Scientist: This site sets exposed tryptophans beside acidic and basic side chains, so a binder must cover greasy rings while satisfying nearby charges. The target is a thiol-disulfide isomerase/thioredoxin from Flavobacteriaceae.

Target sequence: MMRYSFLIGIVFLMISCKKRVETQFSELALKETLVSIKGDTLQFNQVLKKYQGKKTLIDVWATWCGDCIKGMPKIVDLQKKYPNVNYLFISIDESLEDLQKGVKKYEVKGEHYLLPSKWEGDFSKFLDLSWIPRYLAIDEQGKILVFNEVDANAKEIQNALK

Starting nanobody: QVKLQESGGGLVQPGGSLRLSCASSVPLSDFYKMGWYRQAPGKQRELVAGISPMGSTTYADSVKGRFTISRDDAKNTVFLQMNSLTTEDTAVYYCNAKSQDKYGRYDYWGQGTQVTVSS

Predicted structure:
């Protein structure tokens, strides 16, 4: 009786743990500061506005992140399959110089921005960011279709980018 | 277990030089940032210099042009070359390394090495 009650309690807690899902960026996340690869400072909402009219895959990464680099071939495959999708890379690197060096070294094609607040800003708090790579997919109007994914080959990513 | 071991501290006259070393028990590529901090008596610990895996460096204003941080990944070692030392550089110098995995972000600290600049 008590051993089964303990196991039932554990299973109940695990069933209660569901991933948070969001369909719209918060106002605070939209006001997050980004720095373009050329050094221009702008807000995340301004970046999204530049790419309105197409679906966007967001890849939150860093040049020092081995799992991010291992995932890049999957991103290249998506770029071949869905060339009309915007590929937006948001880096939590220490500096713009590191991002620039890494983009060149790894030949990462797409739109590149630095997130100076890294793990601790309003964008990362909105994402509940605890791991990179982190993928999001958004539609042509900025609605979030995929909020939290760590594998670029996930079916949800593929379906969102069709 | 990550271990950082500083060496190279000591007593030096003003205008002199020292080279600090920080040996890591694991590859430096396990860290997304490494650096040197220092703490003088009665003061808060402060960043002196930092270095990234891509080789980008940062320096405190008080040490720019006098100190150089570098790394040797083959030896798992980070160095701090300290030139033109003044009495204001007297402190315990600590090696720091920062890592992360899917469970969190981690800071590692060495035990520190004393640098004393006295006339």
């Amino acid at each position: 009786m008590m051993r089964y009650s303990f196991l039932i309690g554990i299973v109940f807690l695990m069933i209660s743990c569901k991933k948070r899902v969001e369909t719209q960026f918060s106002e605070l996340a939209l006001k997050e500061t980004l720095v373009s690869i050329k050094g221009d400072t702008l807000q995340f909402n301004q970046v999204l506005k530049k790419y309105q009219g197409k679906k966007t895959l967001i890849d939150v990464w860093a040049t020092w992140c081995g799992d991010c680099i291992k995932g890049m071939p999957k991103i290249v495959d998506l770029q071949k399959k869905y060339p009309n999708v915007n590929y937006l890379f948001i880096s939590i690197d220490e500096s713009l110089e590191d991002l620039q060096k890494g983009v060149k070294k790894y030949e990462v094609k797409g739109e590149h921005y630095l997130l100076p607040s890294k793990w601790e800003g309003d964008f990362s708090k909105f994402l509940d960011l605890s791991w990179i790579p982190r993928y999001l997919a958004i539609d042509e109007q900025g609605k979030i279709l995929v909020f939290n994914e760590v594998d670029a080959n996930a079916k949800e990513i593929q379906n969102a980018l069709k | 277990q990550v271990k950082l071991q500083e060496s190279g501290g000591g007593l030096v006259q003003p205008g002199g030089s020292l080279r600090l070393s920080c040996a890591s028990s694991v590859p430096l590529s396990d860290f997304y940032k490494m650096g040197w901090y220092r703490q003088a008596p009665g003061k808060q610990r402060e960043l002196v210099a930092g270095i990234s895996p891509m080789g980008s460096t940062t320096y405190a204003d008080s040490v720019k042009g006098r100190f150089t941080i570098s790394r040797d990944d083959a030896k798992n070692t980070v160095f701090l070359q300290m030139n033109s030392l003044t009495t204001e550089d007297t402190a315990v110098y600590y090696c720091n390394a920062k890592s992360q995995d899917k469970y969190g972000r981690y800071d590692y600290w060495g035990q520190g090495t004393q640098v004393t600049v006295s006339s």

What does this first template touch?

Colleague: Every structure and binding effect here is predicted by computation, not measured. With each chain numbered sequentially, the binder's CDR2 meets the target helix at Asp98 and Lys101, while CDR1 and CDR3 reach target loop residues Trp64, Glu94 and Trp119.

Scientist: Take S52R/R105N. The binder's Ser52 hydrogen-bonds to target Asp98, and its Arg105 rests on target Trp119.

Colleague: By the model, that mutant is much less likely to bind, and it has no reliable pose. Arginine may be too bulky at 52, or asparagine too short at 105.

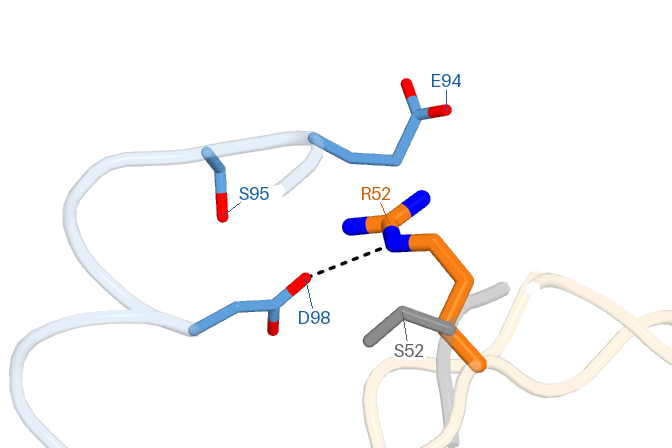
S52R near target Glu94, Ser95 and Asp98, with the old side chain gray, the new one orange and target residues blue. Dashes in these pictures mark polar contacts in a single prediction; the description keeps to bonds found in a majority of the models.

Scientist: And S52Y/R105L, replacing those same two contacts?

Colleague: Binding is predicted to be less likely, with the pose uncertain. Tyrosine's hydroxyl sits much farther out than serine's, and leucine lacks arginine's flat, charged tip; either could matter.

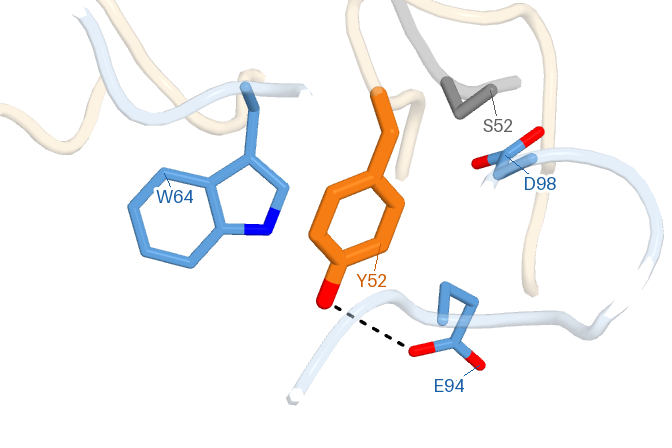
S52Y near target Trp64, Glu94 and Asp98.

Scientist: What about K33R/D101L? Binder Lys33 forms a salt bridge with target Glu94, and binder Asp101 grazes target Ser130 and Trp131.

Colleague: The predicted chance of binding is essentially unchanged, so the template stays. Arginine keeps the salt bridge and leucine only brushes Trp131, which suggests little is gained or lost.

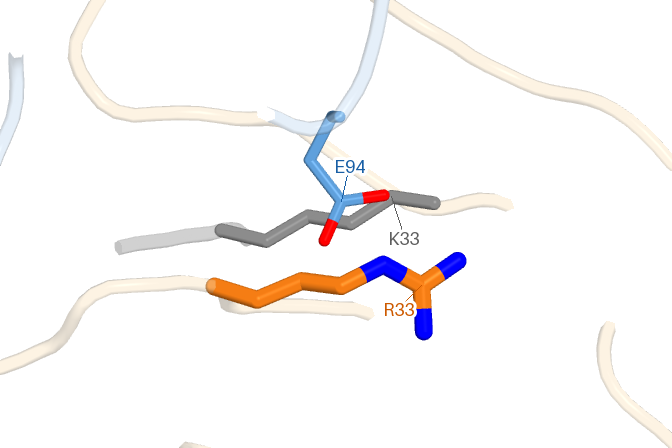
K33R beside target Glu94.

Scientist: S56Q/R105G? Binder Ser56 also hydrogen-bonds to target Asp98, and Arg105 has its Trp119 contact.

Colleague: The model finds binding far less likely and settles on no pose. Glutamine may overshoot the aspartate, while glycine leaves no side chain to cover the tryptophan.

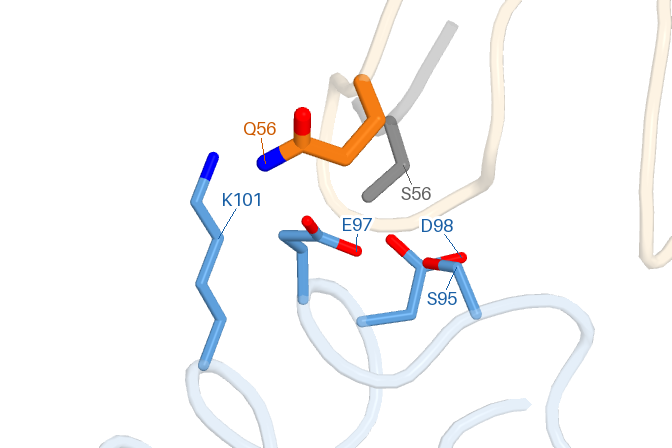
S56Q near target Glu97, Asp98 and Lys101.

Scientist: Y32F/S52G removes hydroxyls from binder Tyr32, which lies against target Trp64, and from Ser52, the partner of target Asp98.

Colleague: It is much less likely to bind in the model, with no dependable pose. Phenylalanine keeps the ring, so I suspect the lost serine hydrogen bond, though that isn't isolated.

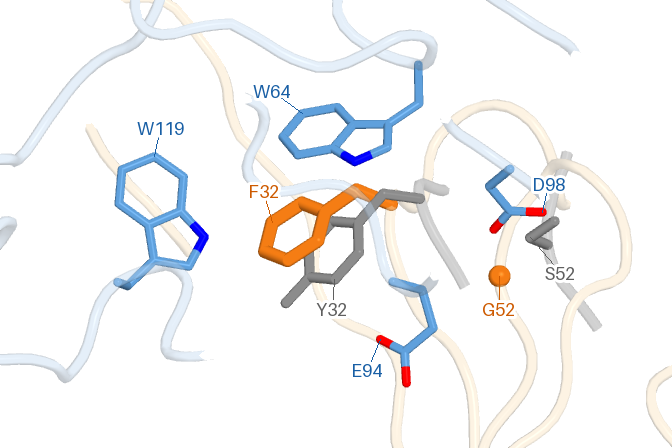
Y32F/S52G near target Trp64, Glu94 and Asp98.

Scientist: How does S56H/R105K fare, at the binder's contacts with target Asp98 and Trp119?

Colleague: Predicted binding becomes far less likely, and the placement is unclear. Lysine preserves the charge, so either charge alone is insufficient at 105 or histidine fits poorly at 56.

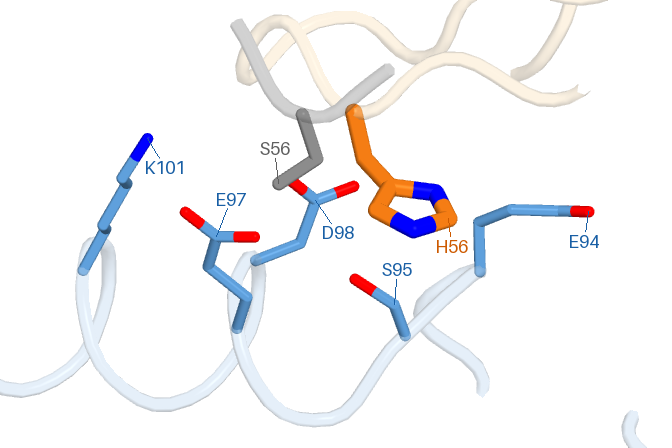
S56H near target Glu97, Asp98 and Lys101.

Scientist: S56T/Y103M changes that same serine on target Asp98, plus binder Tyr103, which has no lasting target contact.

Colleague: This mutant is more likely to bind, by the model, and becomes the template. Thr56 keeps the Asp98 hydrogen bond, adds one to target Lys101 and packs against target Glu97. Met103 makes no stable contact, so threonine's hydroxyl plus methyl is the plausible, unproven explanation.

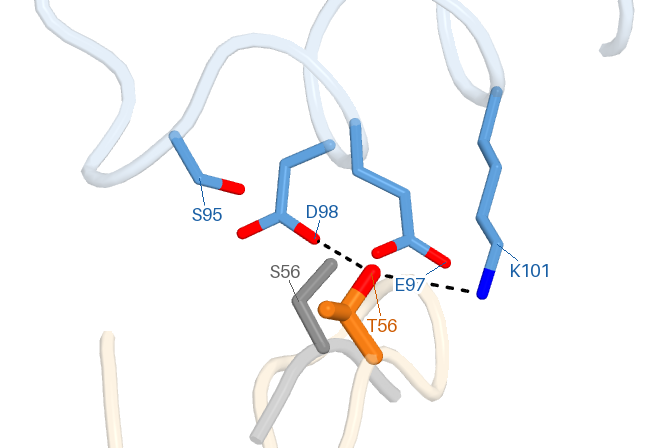
S56T near target Glu97, Asp98 and Lys101.

Scientist: Consider S52H/M54Q. Binder Ser52 holds target Asp98, while binder Met54 lies against target Thr63, Asp98, Lys101, Lys105 and Tyr106.

Colleague: The modelled likelihood of binding drops sharply, leaving no trustworthy pose. Histidine may crowd the aspartate, and polar glutamine may replace methionine's packing poorly.

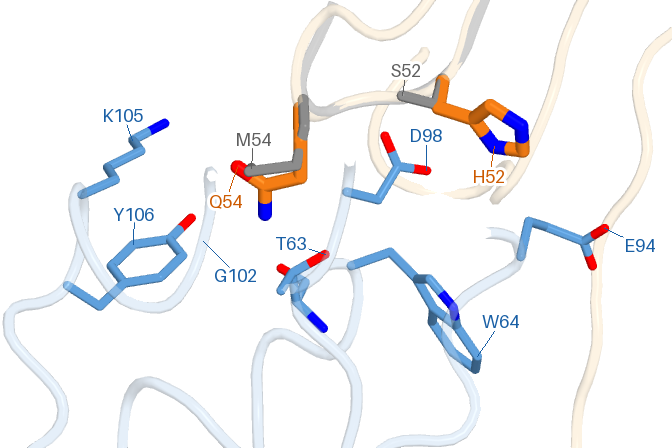
S52H/M54Q overlaid on the template's pose, near target Thr63, Asp98, Lys105 and Tyr106.

Scientist: Y32I/P53Y? Both binder residues pack against target Trp64, and Tyr32 also touches target Glu94.

Colleague: The model rates it more likely to bind, so both substitutions carry forward. Ile32 keeps the Trp64 contact, and Tyr53 spans target Thr63 and Trp64. The larger ring probably covers more of that loop, although isoleucine may contribute.

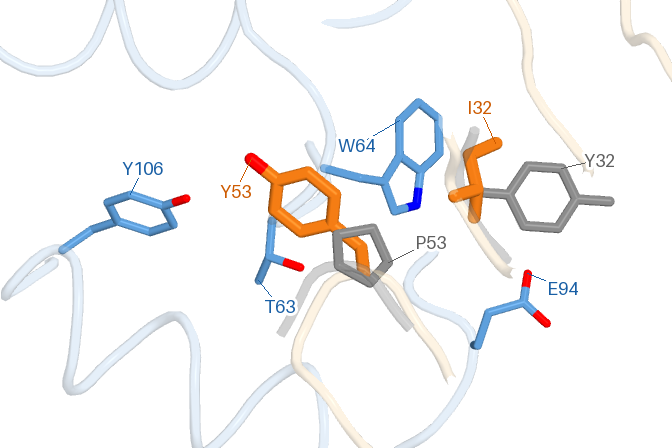
Y32I/P53Y near target Thr63, Trp64 and Glu94.

Scientist: In T56H/R105V, the binder changes the threonine touching target Glu97, Asp98 and Lys101, and the arginine on target Trp119.

Colleague: That is far less likely to bind, the model says, and no pose is convincing. Histidine may not reproduce threonine's hydrogen bonds, and valine may not reach the tryptophan.

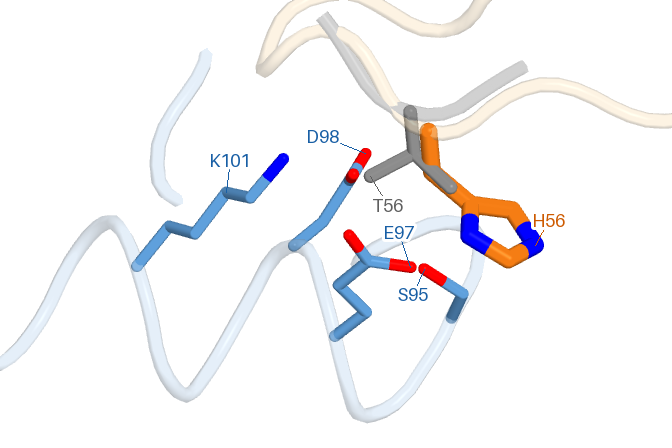
T56H near target Glu97, Asp98 and Lys101.

Scientist: And S52F/K102L? Binder Ser52 bonds to target Asp98, and binder Lys102 leans on target Trp131.

Colleague: Binding looks much less likely in the prediction, without a settled pose. Phenylalanine offers the carboxylate no hydrogen bond, though leucine's share of the loss is unknown.

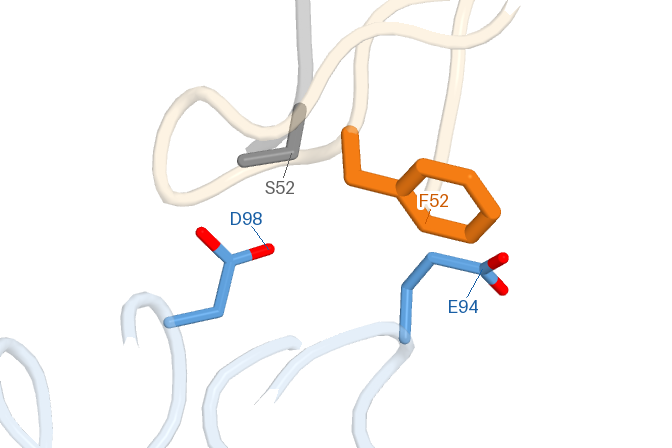
S52F near target Glu94 and Asp98.

Scientist: What of Q100M/K102R? Binder Gln100 touches target Trp64 and Trp119, hydrogen-bonding to the latter, and Lys102 again starts on target Trp131.

Colleague: The predicted chance of binding rises, making this the template. Met100 touches only Trp64, Arg102 has no persistent contact, and binder Tyr53 leaves target Thr63. However, binder Met103 now packs against Trp119 and Trp131, and a backbone hydrogen bond links it to Trp119. CDR3 seems to rearrange, bringing methionine onto the rings.

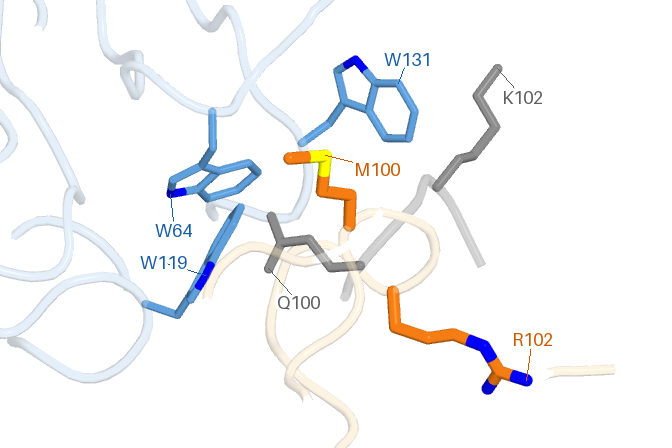
Q100M/K102R near target Trp64, Trp119 and Trp131.

Scientist: D30S/G55H? Binder Asp30 has no consistent target contact, and binder Gly55 just skims target Lys101.

Colleague: By the model, it is more likely to bind, and it takes over as template. Ser30 and His55 engage no more than their predecessors, so their contacts don't explain this. Elsewhere, binder Met54 leaves target Thr63, while Tyr53 packs there and hydrogen-bonds to its side chain and backbone, hinting at an indirect effect.

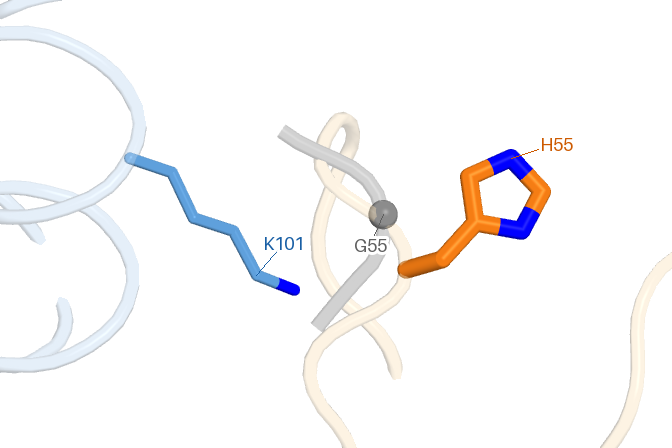
G55H beside target Lys101.

Scientist: Take S52V/R105K. Binder Ser52 retains target Asp98; binder Arg105 lies on target Trp119 and now hydrogen-bonds to the backbone of target Ser130.

Colleague: The model makes binding much less likely and cannot place the mutant reliably. Valine is small but lacks a hydroxyl, and lysine may not stack and hydrogen-bond as arginine does.

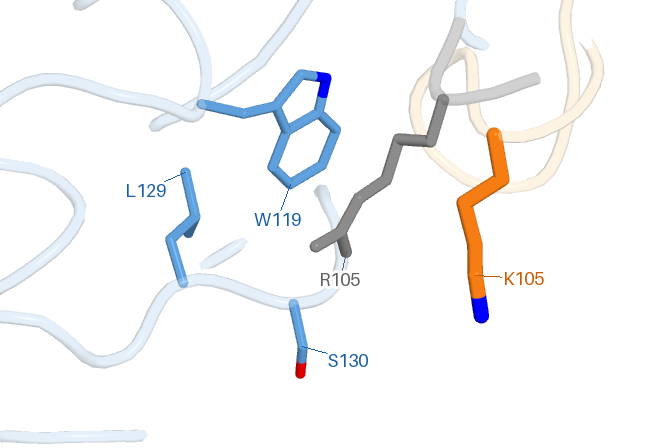
R105K overlaid on the template's pose, near target Trp119, Leu129 and Ser130.

Scientist: S52M/T56S alters both binder hydroxyl residues on target Asp98, including the threonine that also meets Glu97 and Lys101.

Colleague: It is predicted far less likely to bind, with no firm pose. Serine at 56 supported a pose in the starting design, so Met52 is the stronger suspect.

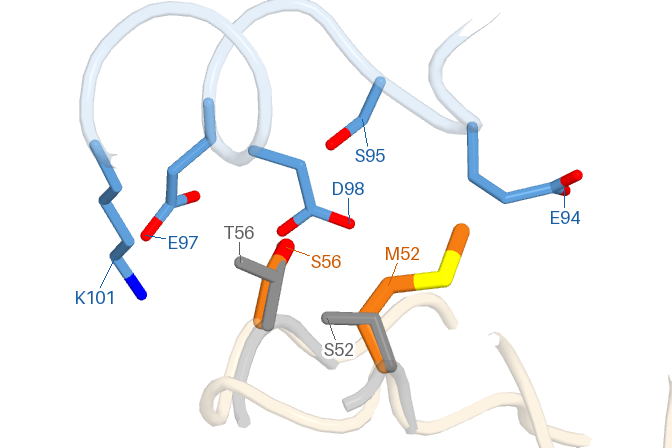
S52M/T56S overlaid on the template's pose, near target Glu97, Asp98 and Lys101.

Scientist: S52R/K98N? Binder Ser52 pairs with target Asp98, and binder Lys98 packs against target Glu94.

Colleague: Modelled binding is again much less likely, the pose unresolved. Arginine's charge should suit the aspartate, so its size may be the trouble, but losing a lysine beside Glu94 could also hurt.

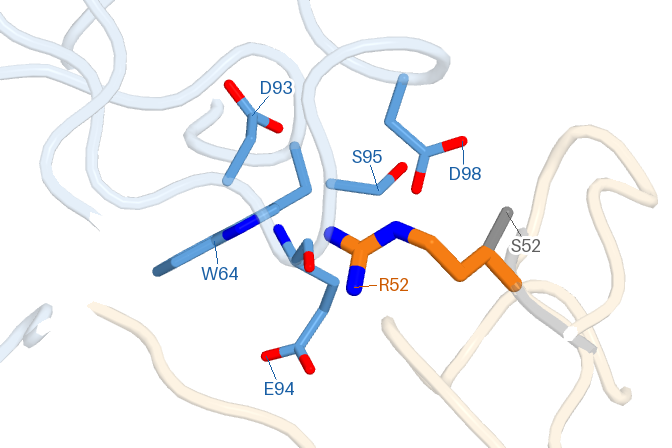
S52R overlaid on the template's pose, near target Glu94, Ser95 and Asp98.

Scientist: And Y53G/T56V? Binder Tyr53 packs and hydrogen-bonds at target Thr63 and Trp64, while Thr56 meets target Glu97, Asp98 and Lys101.

Colleague: The mutant is far less likely to bind, according to the model, and lacks a credible pose. Glycine removes the ring, and valine keeps threonine's shape without its hydroxyl, so both contact patches probably suffer.

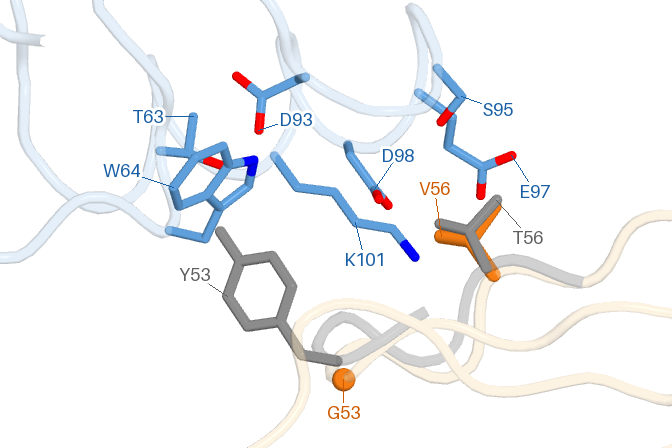
Y53G/T56V overlaid on the template's pose, near target Thr63, Trp64, Asp98 and Lys101.

Scientist: Which design is best overall?

Colleague: The template carrying D30S/Y32I/P53Y/G55H/S56T/Q100M/K102R/Y103M. It is predicted much more likely to bind than the start, with a confidently modelled interface.

Final sequence: QVKLQESGGGLVQPGGSLRLSCASSVPLSSFIKMGWYRQAPGKQRELVAGISYMHTTTYADSVKGRFTISRDDAKNTVFLQMNSLTTEDTAVYYCNAKSMDRMGRYDYWGQGTQVTVSS

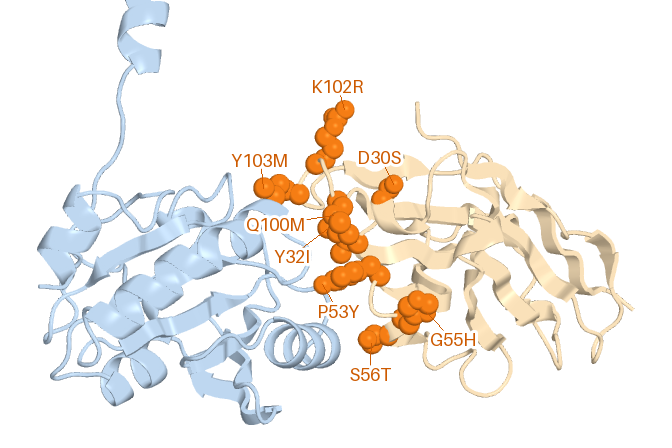
The final complex, with the target pale blue, the binder pale orange and side chains differing from the start as orange spheres.

Scientist: So what does this target want?

Colleague: The predictions favor small hydroxyl side chains at target Asp98: binder Ser52 and Thr56, with Met54 packing along the helix. At target Thr63 and Trp64, they favor binder Tyr53, which both packs and hydrogen-bonds, with nonpolar Ile32 and Met100 also against the tryptophan. Binder Met103 spreads across target Trp64, Trp119, Trp131 and Ile132, while binder Arg105 covers Trp119 and bonds to the Ser130 backbone. Binder Lys33 and Lys98 put positive side chains against target Glu94, and arginine appears tolerated at 33.

They argue against bulk or hydroxyl loss at binder positions 52 and 56, and against replacing Arg105, even with lysine. Every mutant that changes Ser52 or Arg105 is predicted less likely to bind, but substitutions always come in pairs, so each single-position preference remains an inference.